# Nanobody variants against the acyl-CoA thioester hydrolase YbgC

The target was the bacterial acyl-CoA thioester hydrolase YbgC.

Target sequence: MLKHKTNIRVRYADTDQMHYAYYGKYPEYFEVGRTDMMRELNLTYKTIEENGFMMPVHSIYINYKNPAFYDELLEVESLVGKLPEVKVHIDHKIISAERNVLICEGYVDLVFVNRETKKVCRPPEFFLKVIRPFFNKDK

Starting nanobody, numbered sequentially rather than by an antibody scheme: QLQLVESGGGLVQAGGSMRLSCAASRNIVNLIMGWHRQAPGKQRELVAKIAKTYISYADSVKGRFTISRDNTKNTVYLQMNSLKVEDTAVYYCAAIDWLKGIYYWGQGTQVTVSS

Modelled complex:
Amino acid sequence: MLKHKTNIRVRYADTDQMHYAYYGKYPEYFEVGRTDMMRELNLTYKTIEENGFMMPVHSIYINYKNPAFYDELLEVESLVGKLPEVKVHIDHKIISAERNVLICEGYVDLVFVNRETKKVCRPPEFFLKVIRPFFNKDK
Amino acid sequence: QLQLVESGGGLVQAGGSMRLSCAASRNIVNLIMGWHRQAPGKQRELVAKIAKTYISYADSVKGRFTISRDNTKNTVYLQMNSLKVEDTAVYYCAAIDWLKGIYYWGQGTQVTVSS
Repeated sequence: MLKHKTNIRVRYADTDQMHYAYYGKYPEYFEVGRTDMMRELNLTYKTIEENGFMMPVHSIYINYKNPAFYDELLEVESLVGKLPEVKVHIDHKIISAERNVLICEGYVDLVFVNRETKKVCRPPEFFLKVIRPFFNKDK
Repeated sequence: QLQLVESGGGLVQAGGSMRLSCAASRNIVNLIMGWHRQAPGKQRELVAKIAKTYISYADSVKGRFTISRDNTKNTVYLQMNSLKVEDTAVYYCAAIDWLKGIYYWGQGTQVTVSS
């Protein structure tokens, strides 16, 4: 499986006068996590676009558990549990490293779109070639 | 649709103690609750806040003030010890529904610390 952890510190700009992060920021924290994971694989959105594709978000689910506060250190976990066939399904968790509590959890489904045809397509081989080793086992 | 009513304020000598209460009209378990204060001619400042797994204080009150809550009574408390003249202010109870971004404020209670 493909797994990645990203640390994010809650910024002052993310918070209000009680210094808690606005609930609309958690999808952005998910995005940072998956973007960092993809960057380490050299599969940035820029690289995907240069190969003639887009990878838009299809759907997102978030289950909110606890608020995050200003200057708190968060761990964003990103997990691709199986080799994608059509959707790239990424599970996310956000955990407070300082309080050891679950802030939120959920998933993002992304799809590949061919930029010329503008149709949803299966993940291209340049993408699968990079991630397949995380799902292979010696037999 | 949430009402907050503060009580417990008044006059106290420096070095004394006072306990403020904030009664909420609804369940507070999933809210961020807090106390703010506003001294004459100054901006309102956050004094203390409490959530399910989080408590924090302004530096000026750490070690002297304690925030707590009783979820069965939908009430938040501020225990103020070792009071100083500079603690004189109107104290406001606040609640946030952090999932909706909605703030609720009480009307405030005056705390006056005399030397």

Every structure and every effect on binding described here was computed by a predictive model, and none was measured.

## CDR1 and CDR2, facing target M18 and F69

The first mutant, G34R in CDR1, was predicted to bind worse than the starting design. The glycine had only grazed target M18, and with arginine there the model could not place the nanobody reliably. A long, charged side chain probably had too little room so near the methionine.

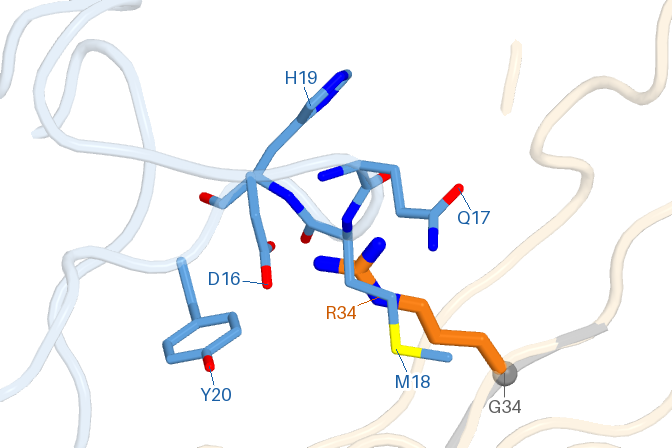
G34R laid onto the earlier pose near target Q17, M18 and H19, with the old residue gray, the new one orange and target residues blue. Dashes in these pictures mark polar contacts in a single prediction; the description keeps to bonds found in a majority of the models.

I32K with Y54M also came out behind the start in the prediction. Binder I32 had rested against target Y20, P67 and F69, and binder Y54 against target F69 and R99. The mutant had no trustworthy pose. Burying a lysine among those rings seemed a likely cost, but it could not be separated from the loss of the tyrosine.

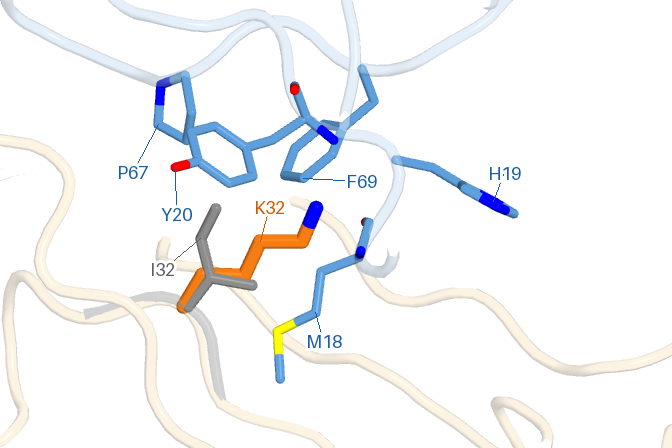
I32K overlaid on the earlier pose, among target Y20, P67 and F69.

With T53E in CDR2, the modelled interaction stayed about the same, and the start remained the running best. The threonine had made a hydrogen bond to target R99. Glutamate could in principle pair with that arginine, but the pose was too uncertain to tell whether it did.

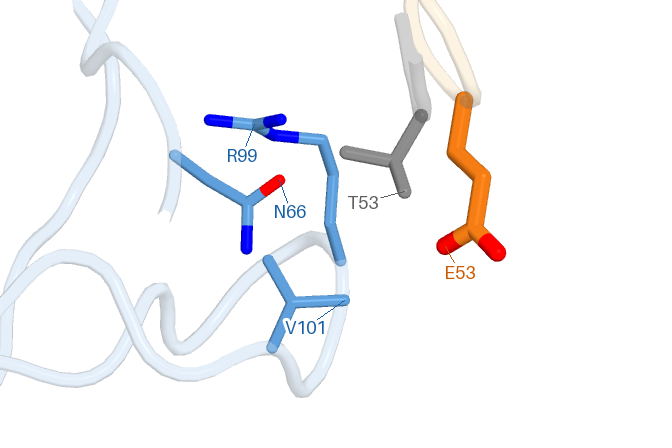
T53E beside target N66, R99 and V101.

Combining K49L and Y54A weakened the modelled interaction. Binder K49 had lain along target M18 and F69 and donated a hydrogen bond to the M18 backbone. Leucine could not make that bond, alanine removed the ring next to target F69 and R99, and no dependable pose emerged. Either substitution could have been responsible.

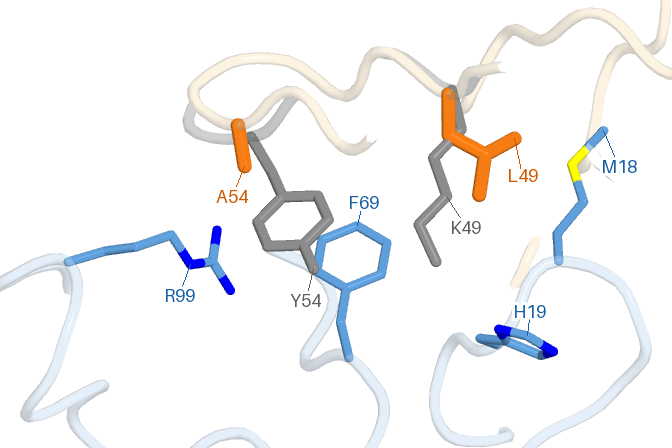
K49L and Y54A superimposed on the earlier pose, with target M18, H19, F69 and R99.

A51Y came out ahead in the prediction and became the running best. Where alanine had scarcely reached target F69, tyrosine lay against both F69 and P67. Elsewhere, binder H36 gained a hydrogen bond to the backbone of target Q17, while binder T53 lost its bond to target R99. Aromatic rings stack well on proline and phenylalanine, so better coverage of this nonpolar patch was the likely benefit.

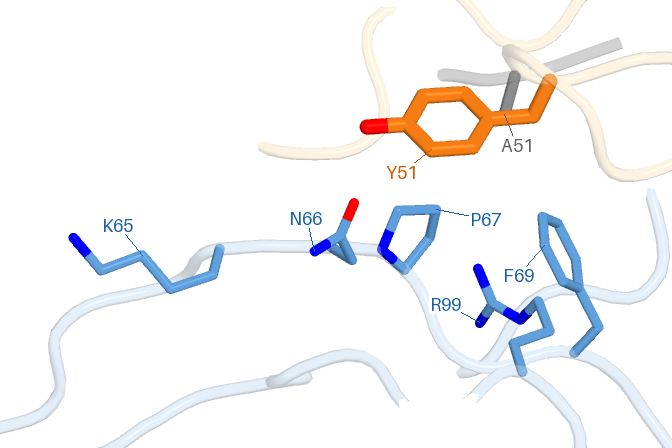
A51Y with target N66, P67 and F69.

## The CDR3 tryptophan and the CDR2 contacts

W98S, made on the A51Y design, was predicted to bind far worse. This CDR3 tryptophan had stretched from target Y20 to the segment comprising Y64, K65, N66 and P67. With serine, the model found no convincing arrangement of the complex. I took this to mean that the broad indole anchored the nanobody in a way a small polar group could not.

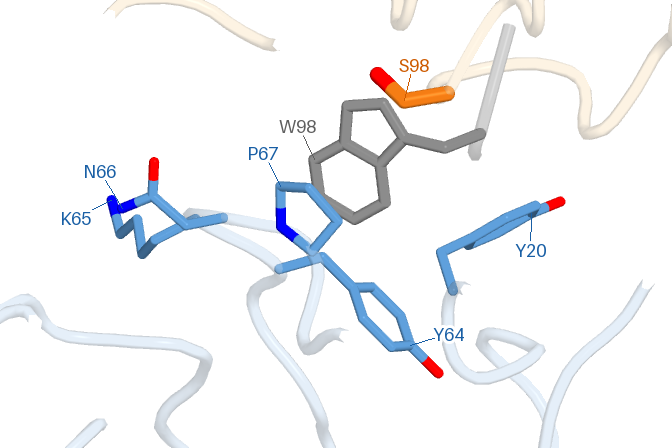
W98S laid onto the earlier pose, with target Y20 and Y64 through P67.

The modelled interaction got stronger with K49V, which joined A51Y in the running best. Valine gave up the lysine's hydrogen bond to the backbone of target M18 and only brushed M18 and F69. Binder A94 came into contact with that methionine as binder H36 lost its packing there. These contacts did not readily explain the gain. Possibly, stripping water from the lysine's charge had cost more than its hydrogen bond repaid. The result also suggested that losing the lysine need not have been the trouble in K49L with Y54A.

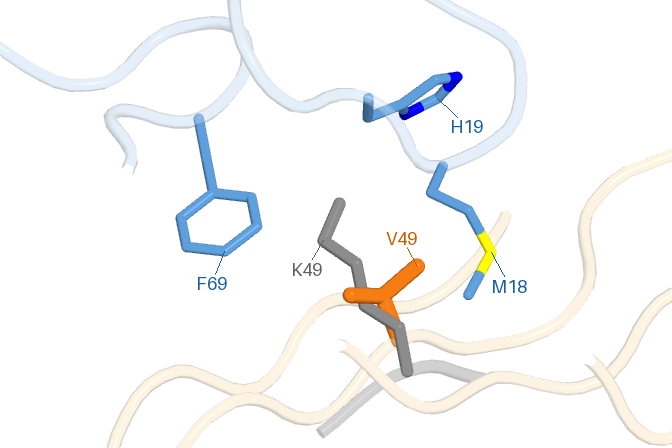
K49V near target M18, H19 and F69.

Y54D fell far behind the new running best in the prediction. Aspartate stayed against target R99 and formed a salt bridge with it, but the tyrosine's contact with target F69 disappeared, as did the bond from binder H36 to target Q17. Salt bridges open to water often contribute little, and this one apparently could not replace a ring beside the phenylalanine.

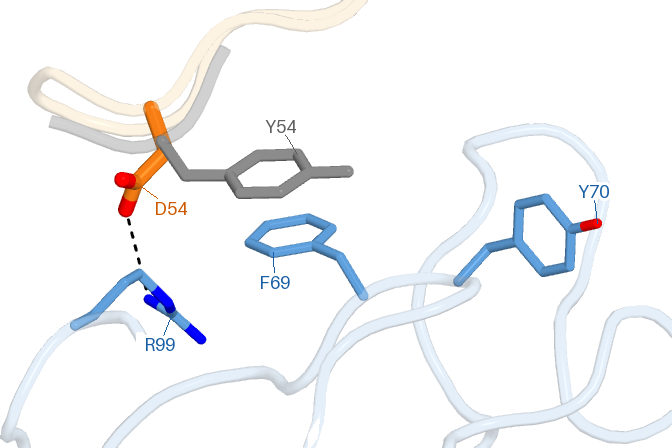
Y54D with target F69, Y70 and R99.

W98V made the modelled interaction much weaker. Valine still touched target Y20, and its backbone formed a hydrogen bond to target Y23, but it reached none of the stretch from Y64 to P67. Binder L46 also came away from target M18. Hydrophobicity alone seemed insufficient at position 98 without the length to reach that segment.

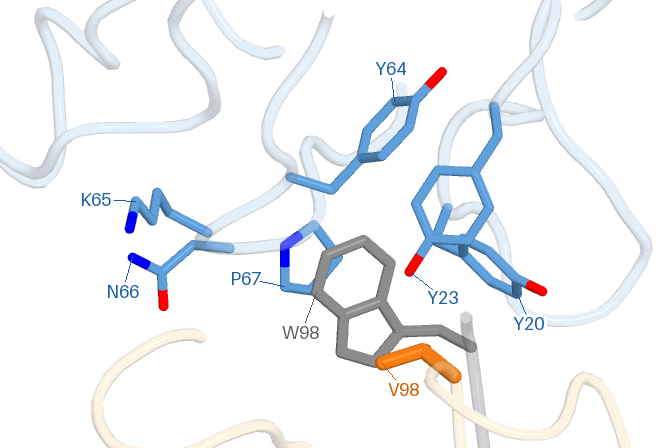
W98V with target Y20, Y23 and Y64 through P67.

## The base of CDR3, along target D16 to Y20

I96T and Y103D together finished about level with the running best in the prediction and were not kept. Threonine retained the isoleucine's contact with target Y20 but lost the one with M18. Binder Y103 had hydrogen-bonded to target D16 and leaned on D16, Q17 and M18, whereas aspartate merely placed a like charge near D16. That all looked unfavorable, so the contacts did not account for the neutral outcome.

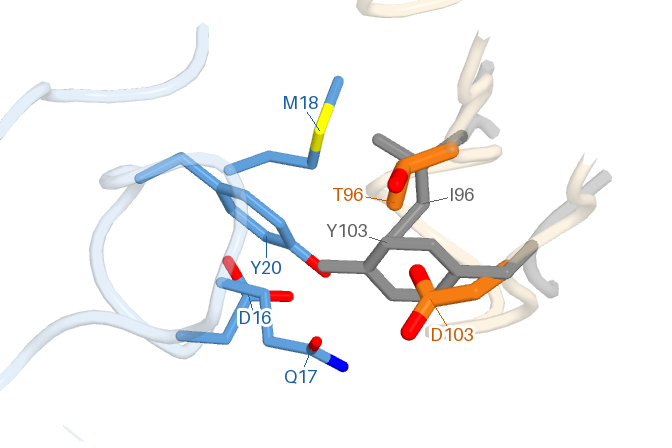
I96T and Y103D facing target D16, Q17, M18 and Y20.

Predicted binding was essentially unchanged by A94V, and alanine stayed. Both side chains sat against target M18. The position appeared to have room for valine's extra methyl groups without gaining anything from them.

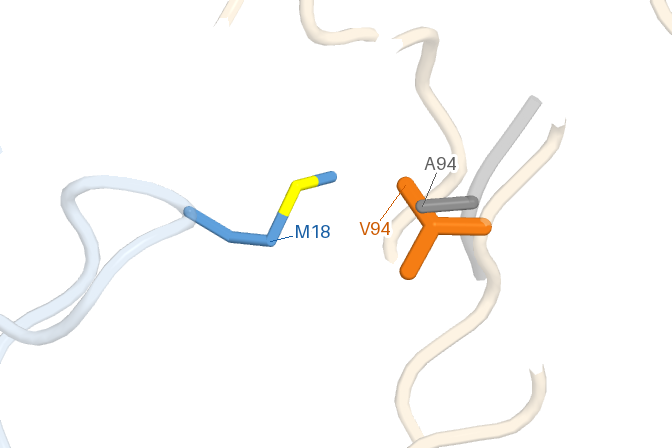
A94V next to target M18.

## The surface around target Y20, P67 and F69

The I32L mutant was predicted to bind worse than the running best. Leucine preserved the isoleucine's contacts with target M18, Y20 and F69 but missed P67. Around target M18, binder A94 and I96 lost contact while binder H36 regained it. Since the two side chains are isomers, shape was the likely issue: isoleucine, which branches nearer the backbone, seemed to fit this spot more closely.

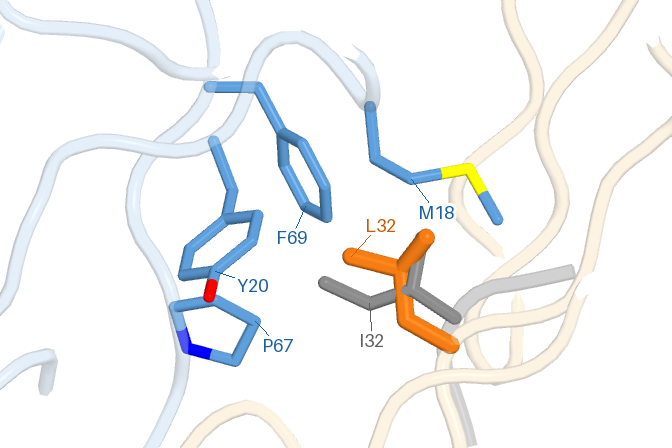
I32L among target M18, Y20, P67 and F69.

With Y51M, the modelled interaction got weaker. Methionine met the same target residues as tyrosine, P67 and F69, so no missing partner explained the difference. A flat, rigid ring may simply have covered them better than a flexible chain, which would also fit its advantage over the original alanine.

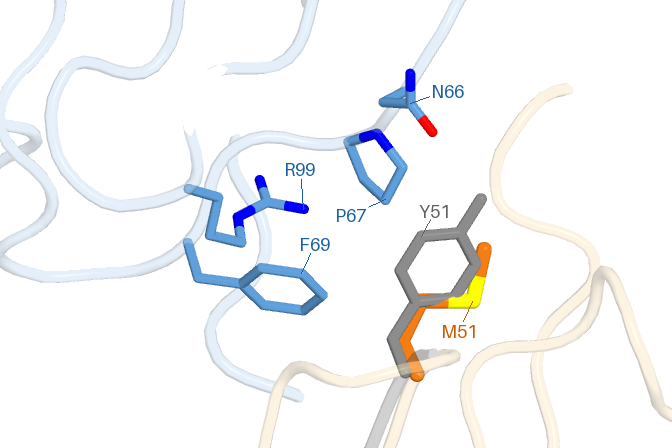
Y51M with target N66, P67 and F69.

W98R came out far behind in the prediction. Arginine reached target Y20, N66 and P67, and its backbone bonded to target Y23, but the tryptophan's contacts with Y64 and K65 were gone. Binder I96 also parted from target M18. Length apparently did not substitute for a nonpolar face, and a positive charge in the neighborhood of target K65 may have added to the cost.

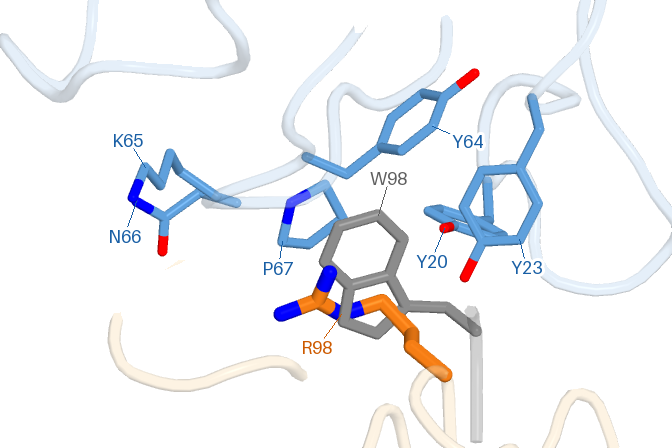
W98R with target Y20, Y23 and Y64 through P67.

The CDR3 pair I96A and G101Q was predicted to bind better, and both substitutions were carried into the running best. Alanine kept the isoleucine's contact with target M18 but withdrew from Y20. Glutamine, replacing a glycine that had hardly met target Y20, hydrogen-bonded to it and lay against both Y20 and Y23. Binder Y103 also settled against target Y20 with a new hydrogen bond, while leaving Q17. Trimming position 96 may have let these neighbors close around the target tyrosine, but neither substitution was tested alone, so the credit belonged to the pair.

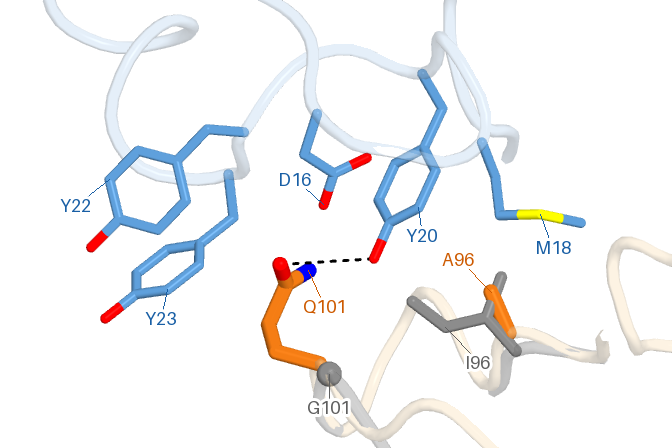
I96A and G101Q with target M18, Y20 and Y23.

Against that design, I32L with Y51E gave a much weaker modelled interaction. Leucine again missed target P67. Glutamate stayed on target P67 and F69, putting a carboxylate where a ring had covered nonpolar surface. Binder T53 recovered its hydrogen bond to target R99, but binder A96 left target M18 and binder Q101 lost its bond to target Y20. I32L had already been unfavorable alone, and the poorly matched charge plausibly deepened the loss.

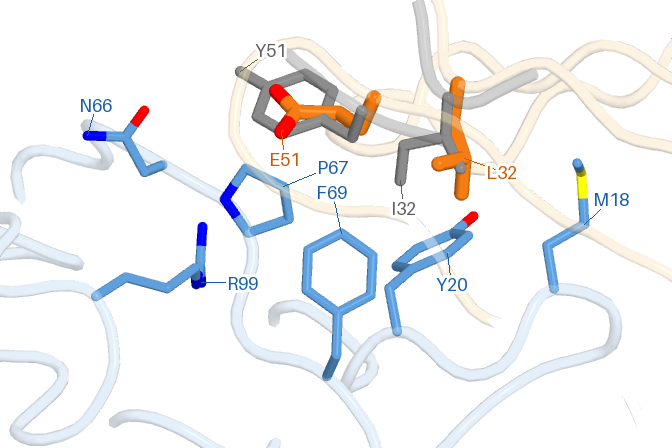
I32L and Y51E with target M18, Y20, P67 and F69.

I32P combined with A96L was predicted to bind far worse. Proline held only target F69, giving up the isoleucine's contacts with M18, Y20 and P67. Leucine at 96 touched target Y20 as well as M18, while binder Q101 lost its hydrogen bond to Y20. Binder Y54 moved from target R99 to E72 and bonded to the backbone of target Y70, and binder V49 took over from L46 against target M18. Such scattered changes suggested that the nanobody had shifted, though the blame could not be divided between the substitutions.

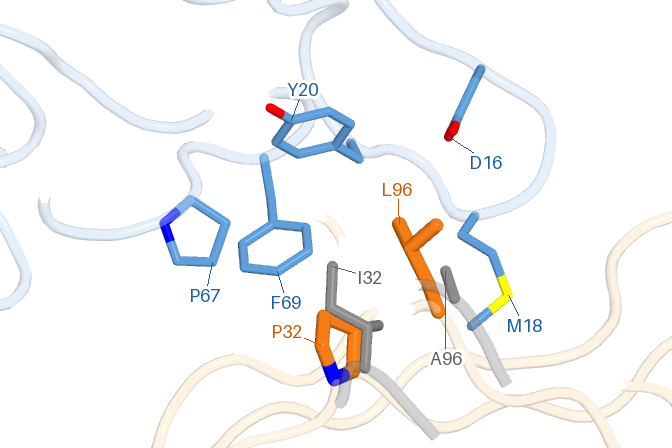
I32P and A96L with target M18, Y20, P67 and F69.

W98L came out behind the running best in the prediction. Leucine maintained contact with target K65, N66 and P67 but not Y20 or Y64. Binder Y51 gained a hydrogen bond to target N66, whereas binder Q101 and Y103 lost theirs to target Y20, and Y103 no longer rested against that ring. The drop was milder than with serine, valine or arginine, although on a different background. Leucine probably supplied part of the nonpolar surface needed here, without tryptophan's full span.

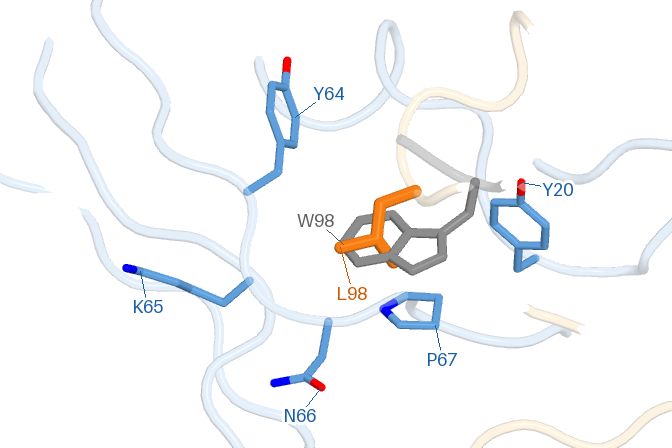
W98L with target Y20 and Y64 through P67.

## The interface as a whole

The overall best design carried K49V, A51Y, I96A and G101Q. It was predicted to bind far better than the start, with moderate confidence in the modelled interface.

Final nanobody sequence: QLQLVESGGGLVQAGGSMRLSCAASRNIVNLIMGWHRQAPGKQRELVAVIYKTYISYADSVKGRFTISRDNTKNTVYLQMNSLKVEDTAVYYCAAADWLKQIYYWGQGTQVTVSS

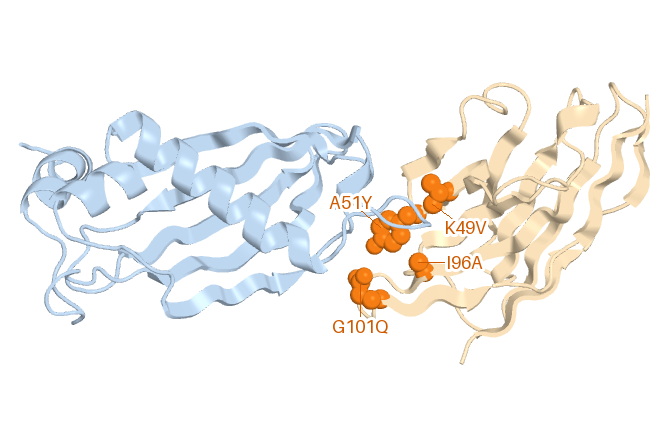
The whole final complex, with the target pale blue, the binder pale orange and the side chains that differ from the start as orange spheres.

The predictions favored a binder that covered target M18, Y20, P67 and F69 with closely fitting, largely nonpolar side chains. The clearest preference was for tryptophan at binder position 98, the only residue tried there that linked target Y20 to the whole stretch from Y64 to P67. Beside it, the model preferred isoleucine at 32, even over leucine, with tyrosine at 51 over target P67 and F69 and tyrosine at 54 against target F69 and R99.

Near target M18, valine was favored over lysine at binder position 49, and either alanine or valine served at 94. Around target Y20, the preferred combination was a small alanine at 96 with a hydrogen-bonding glutamine at 101. Binder position 53 tolerated glutamate, and 103 tolerated aspartate alongside I96T, though that was before Y103 engaged target Y20.

The predictions argued against arginine in place of binder G34, against replacing the rings at 51, 54 or 98, and against charged side chains facing target P67 and F69. On this surface, a new salt bridge or hydrogen bond did not make up for lost aromatic packing in the modelled interaction.